# A minibinder against a YdeI/OmpD-associated protein

## The starting design

The starting design was a 64-residue minibinder with two helices and two strands, set against a bacteriocin-protection (YdeI or OmpD-associated) protein, or possibly one domain of it.

Target: MGVLDDGERVRAADAATWRAWLAENHADSKGTWLVRGRKGFAHLHIPYEDAIRQALCFGWIDGPVRVFDDETSGLWFAPRRASSGWAGTNNARVEILEAAGQLEAAGIRAIEIAKTNGTWTMLDGPEALIEPPEFATALDAVPEARAAWDGFPPSVRTYGLTQIASAKRPETRTARIARIVSEAAAGRRP

Starting binder: DESDDEEKEQFAQLFFHVQQKVRENPKDEALIKELQELKDETPDYVLEVDEDGNPKVKKKEDAQ

In silico complex, binder last:
Amino acid sequence: MGVLDDGERVRAADAATWRAWLAENHADSKGTWLVRGRKGFAHLHIPYEDAIRQALCFGWIDGPVRVFDDETSGLWFAPRRASSGWAGTNNARVEILEAAGQLEAAGIRAIEIAKTNGTWTMLDGPEALIEPPEFATALDAVPEARAAWDGFPPSVRTYGLTQIASAKRPETRTARIARIVSEAAAGRRP
Amino acid sequence: DESDDEEKEQFAQLFFHVQQKVRENPKDEALIKELQELKDETPDYVLEVDEDGNPKVKKKEDAQ
């Protein structure tokens, strides 16, 4: 009906159909490709904003996009992992959803977990392009790395900072800093 | 040989990151160009997910 036979793809043209699928499947599914329209066909499929808002209500999050054909692509949706950082856009979305009374129990638990384990704010620094002191010091020690880093697009710098922020162990954090600096010195992105 | 696999994994995560930025900012022409440049580097690859939910690149399947 709105679900493929192998469970790999879900076709839901509107928010209500997608929410109904999530309500039935969010607890037992490990993820699915939500079918969306490519340029010229987007009006035949659920808008992104509607899709992500419904997913957040159940503690799910979007992932990669894969092209299926000329008319459609899939947007991966799956339960949010507890270690996953929260982008500011999703912080804002769940605040709106909470005020509207639309969060389900699983969505509320995902927020509580994130506030308890620190992932709720983990990406604030990276999204603001704030360099941790250890990283800034390491970059400054290698002029060609600092010059290259400052020239990377903001999205690339956010990605590198996110890798540093998401390191749970000090040795992982140190290794990621060293790798990013070394690659930047060679003119390569993180 | 294993460095090639590591490079593919790093590329997959960056590709996914930029995909997400474009998704959140669909009219940002600089982000769209950046995503296109990444696609041009790997025209034969698509993003997949593994059992742990991590992005991976995989070679596009032929029509056969």

All structures and binding changes described here were computed, and none was observed experimentally.

The binder's first helix ran from the target's helical residue Tyr159, across its Asp62–Val65 strand, to its Thr89 and Arg93. The second helix met target Ser155 and Arg189, while the binder's strands lay against target Pro64, Arg66 and Trp76. Each variant was compared with the parent sequence, the best design up to that point.

## The first helix and its partner contacts

Gln13→Gly was predicted to be beneficial. Glutamine had rested against target Tyr159, which glycine only grazed. No new contact explained the gain, although a smaller residue may have eased crowding by the ring. This variant became the parent sequence.

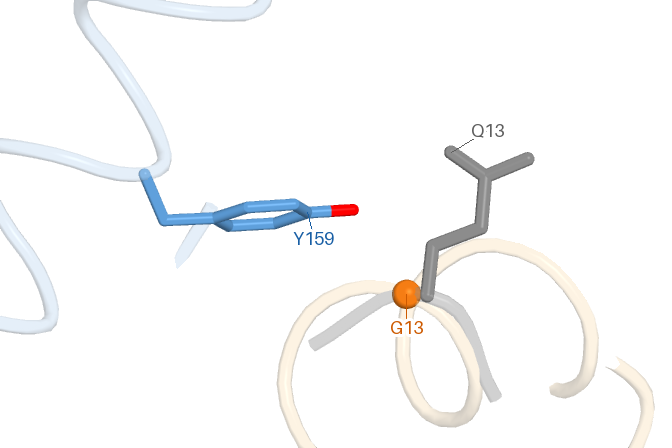
Gln13→Gly beside target Tyr159, with the old side chain in gray, the new residue in orange and the target in blue. These views use one predicted model apiece and draw its polar contacts as dashes; some don't hold up in repeat predictions, and the text doesn't count them.

Gln10→Arg + Lys58→Val came out ahead in the prediction, and both mutations were kept. Gln10 had only brushed the target, whereas Arg10 hydrogen-bonded through its backbone to target Tyr159 and lay against target Arg179 despite their like charges. Position 58 had no lasting contact either way. Arg10 was the likelier contributor, but was never tested alone.

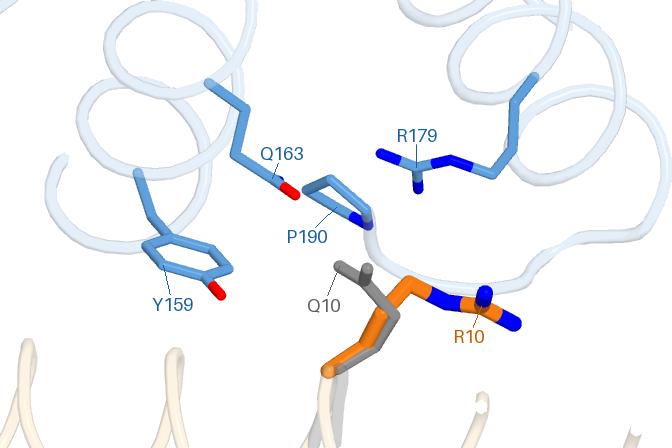
Gln10→Arg near target Tyr159, Gln163, Arg179 and Pro190.

Leu14→Met + Leu47→His was expected to hurt badly. Like leucine, Met14 touched target Val156 and Tyr159, but it exchanged Arg189 for Pro190. His47 stayed on target Pro64, a nonpolar ring that may suit leucine better. Binder Arg10 also lost its hydrogen bond, and binder Val49 left Pro64.

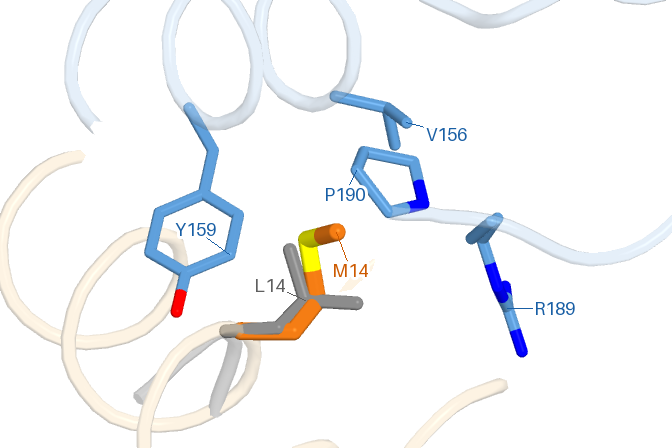
Leu14→Met among target Val156, Tyr159, Arg189 and Pro190.

Phe16→Arg + Glu41→Ser fell far behind in the prediction. Phenylalanine had covered target Gly63 and Pro64, and arginine retained only Pro64. Ser41 lost the salt bridge to target Arg189. Either loss could have mattered, since a flat ring fits well over exposed glycine and serine cannot pair charges.

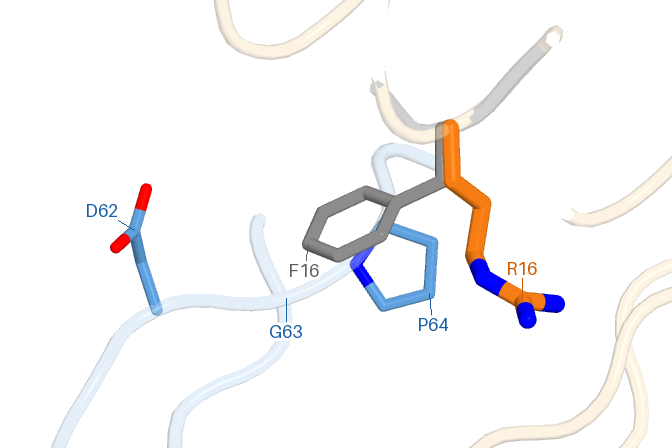
Phe16→Arg over target Asp62, Gly63 and Pro64.

## The binder's strands and nearby packing

Lys56→Ile was predicted to be neutral, leaving the parent sequence unchanged. Neither side chain held a consistent contact with the target, which probably explained the tolerance.

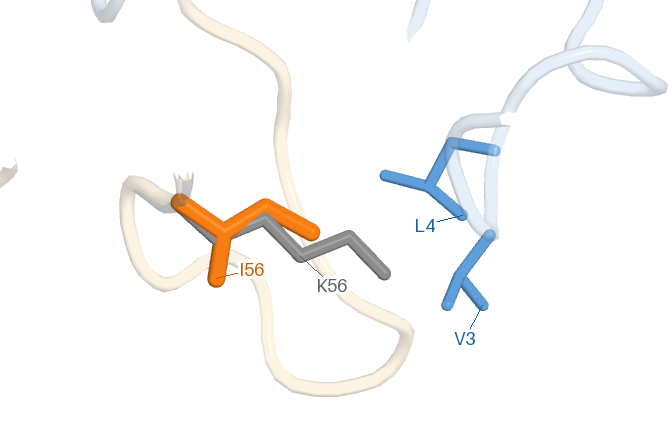
Lys56→Ile with target Val3 and Leu4.

The prediction for Leu14→Arg + Pro55→Phe was deleterious. Arg14 kept target Tyr159 but lost Val156 and Arg189, perhaps because a positive charge suited neither neighbour. Phe55 made fuller contact with target Pro64 than proline had, but binder Arg10 again lost its hydrogen bond.

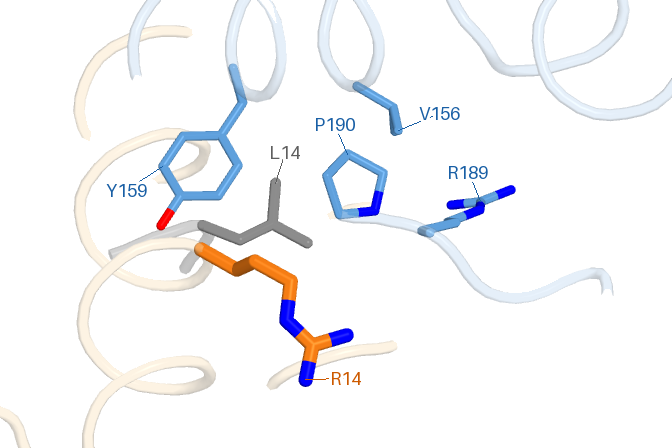
Leu14→Arg beside target Val156, Tyr159, Arg189 and Pro190.

Asp50→Gly + Asp52→Glu came out about level in the prediction and was not retained. Asp50 had been clear of the target, and glycine just skimmed target Val3 and Leu4. Glu52 turned a glancing contact with target Arg81 into a hydrogen bond from its own backbone, with no evident net benefit.

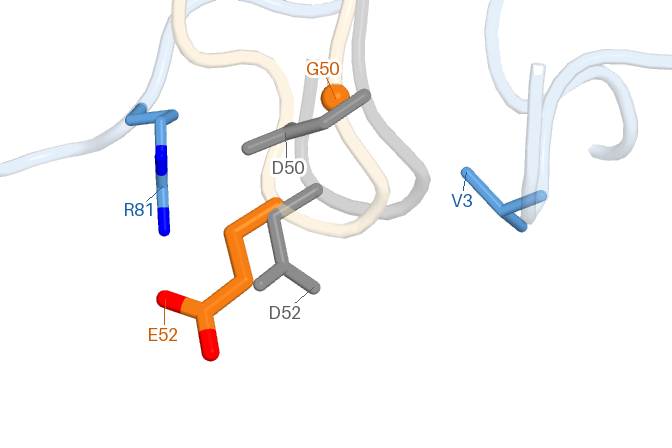
Asp50→Gly and Asp52→Glu with target Val3 and Arg81.

## The polar residues of the first helix

Arg23→His was expected to hurt. Arginine had formed a salt bridge with target Asp62, hydrogen-bonded to the backbone of Gly63 and leaned on Tyr48 and Leu75. Histidine kept only Tyr48, presumably because it was shorter and mostly uncharged.

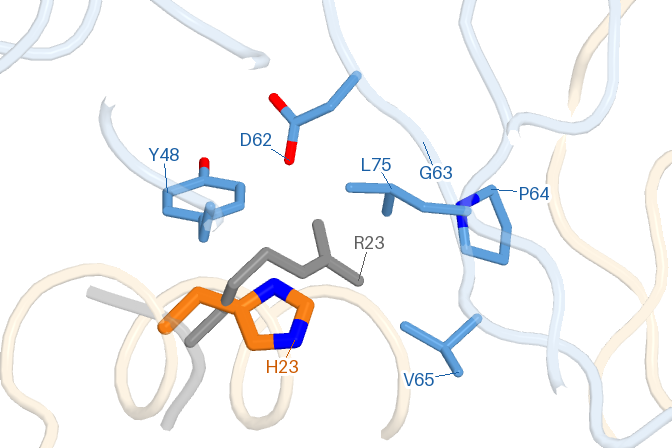
Arg23→His among target Tyr48, Asp62, Gly63, Pro64, Val65 and Leu75.

His17→Val was predicted to be strongly deleterious. Histidine had hydrogen-bonded to the backbone of target Ser155 while contacting Thr158 and Tyr159. Valine, smaller and nonpolar, reached only Tyr159. A new contact between binder Lys21 and target Ser155 apparently did not compensate.

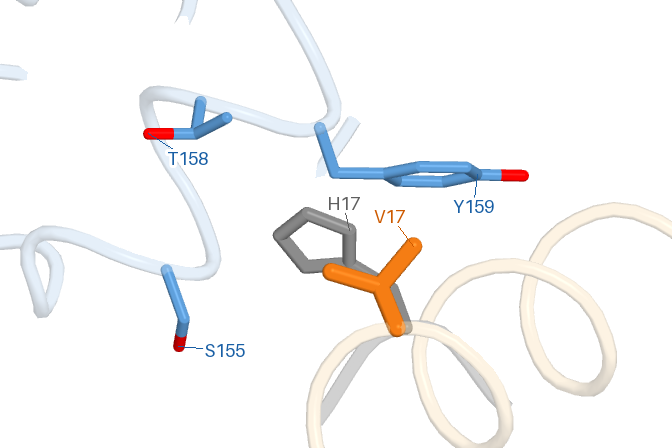
His17→Val beside target Ser155, Thr158 and Tyr159.

With Gln19→Ile + Glu24→Asn, the design came out well behind in the prediction. Ile19 lost both the packing and the hydrogen bond that glutamine had made at target Val65. Asn24 still touched target Thr89, but lost the hydrogen bonds to it and to target Tyr48, and replaced the salt bridge to Arg93 with a hydrogen bond. The two effects could not be separated.

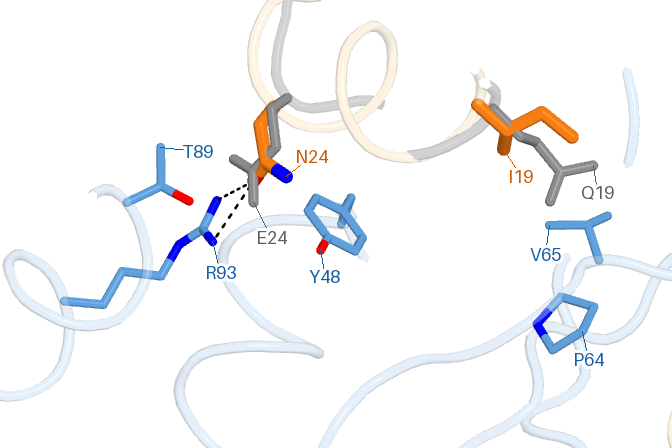
Gln19→Ile and Glu24→Asn with target Tyr48, Pro64, Val65, Thr89 and Arg93.

His17→Phe was expected to hurt, though less than valine had. The new ring preserved histidine's packing on target Thr158 and Tyr159 but could not hydrogen-bond to Ser155. Together, the two substitutions suggested that ring shape and polarity each contributed.

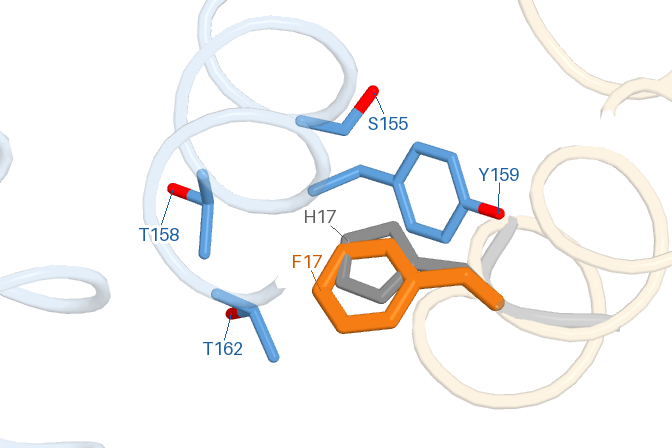
His17→Phe beside target Ser155, Thr158, Tyr159 and Thr162.

## The second helix, strands and tail

Glu41→Leu + Gly53→Leu was predicted to be highly deleterious. Leu53 settled against target Trp76, which glycine had hardly reached, but Leu41 gave up the salt bridge to target Arg189. Binder Arg10 and Gln19 also lost hydrogen bonds. Both variants lacking Glu41 thus fared poorly, although each carried a second mutation.

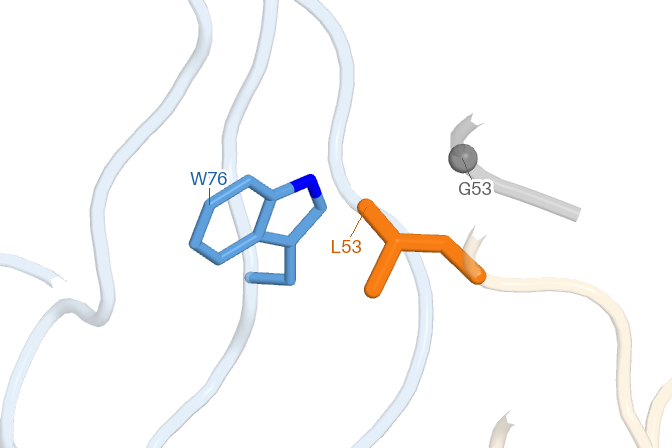
Gly53→Leu beside target Trp76.

Lys56→Glu + Gln64→Arg was expected to hurt substantially. The binder shifted on the target, and the previously free position 56 met target Val65, while binder Gln19 lost its hold there. Arg64 lost glutamine's faint contacts with target Asp5 and Arg66. Since isoleucine had been tolerated at 56, losing lysine alone seemed an unlikely cause.

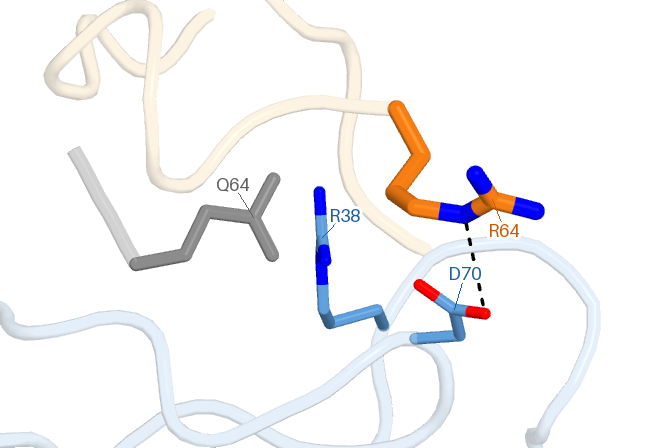
Gln64→Arg with target Arg38 and Asp70, the old binder overlaid on the new pose.

Leu31→Phe + Leu47→Tyr came out behind in the prediction. Position 31 remained in only marginal contact with target Ser155, while Tyr47 lost leucine's packing on target Pro64. As with histidine earlier, a polar ring may have fitted this spot poorly.

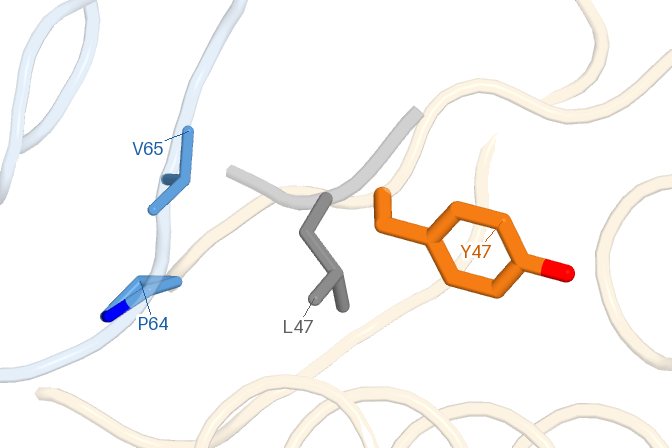
Leu47→Tyr near target Pro64 and Val65.

For Leu14→Ile + Leu31→Ala, the prediction was sharply deleterious. Ile14 kept target Tyr159 but lost Val156 and Arg189, suggesting that leucine's shape mattered as well as its hydrophobicity. Ala31 lost a slight touch on target Ser155, and its effect could not be distinguished.

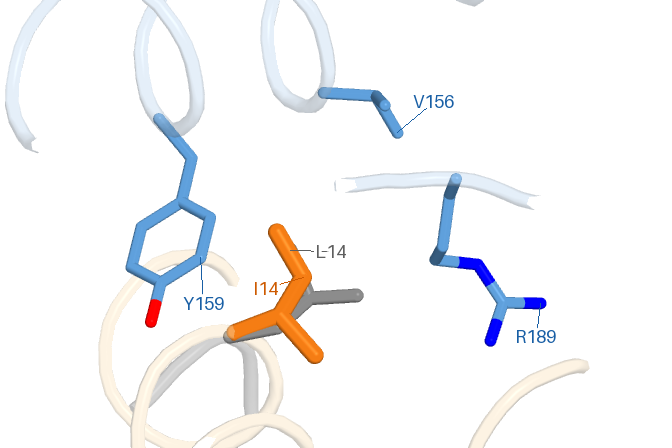
Leu14→Ile among target Val156, Tyr159 and Arg189.

Glu48→Gly + Val57→Met was expected to help, and both mutations were adopted. Glycine gave up packing on target Leu4 and Arg66 and the salt bridge to Arg66, only grazing Trp33 and Pro64. Position 57 stayed clear of the target. Binder Val46 now lay against Arg66, so the strand may have settled more comfortably, but the contacts did not fully explain the gain.

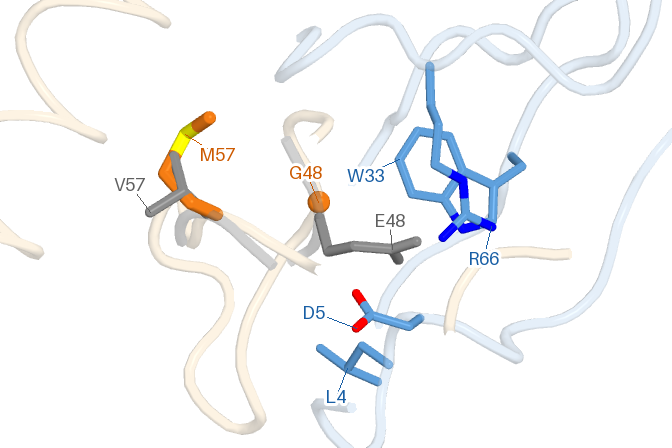
Glu48→Gly and Val57→Met with target Leu4, Asp5, Trp33 and Arg66.

## The whole interface

This last variant was the best overall, combining Gln10→Arg + Gln13→Gly + Glu48→Gly + Val57→Met + Lys58→Val. It came out far ahead of the start in the prediction, with a confidently modelled interface.

Final binder: DESDDEEKERFAGLFFHVQQKVRENPKDEALIKELQELKDETPDYVLGVDEDGNPKMVKKEDAQ

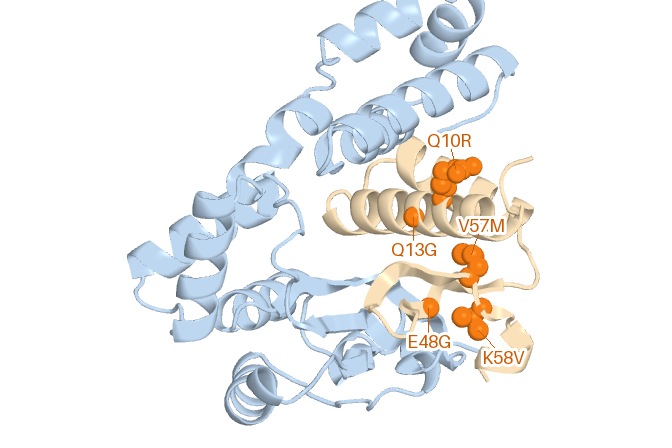
The final complex, with the target in pale blue, the binder in pale orange and the side chains changed from the start as orange spheres.

## What the target wants from a binder

The predictions favored a first helix that matched both the shape and the polar groups of the target. The clearest evidence came from single mutations. Binder position 17 preferred histidine, a ring able to hydrogen-bond to the target's Ser155 backbone, and position 23 preferred arginine, long enough to reach target Asp62. Glycine outperformed glutamine at position 13, beside target Tyr159.

Paired mutations gave less certain support to the binder's Arg10 and Leu14 around target Tyr159, and to its hydrophobic Phe16 and Leu47 on target Pro64. They also favored binder Gln19 for hydrogen bonding to the target's Val65 backbone, and acids at 24 and 41 facing target Arg93 and Arg189.

The predictions argued against stripping those polar groups, reshaping Leu14 or putting polar rings at 47. Contacts alone were an imperfect guide: added bulk at binder positions 53 and 55 did not rescue its variants, and the salt bridge from position 48 was dispensable in the best design.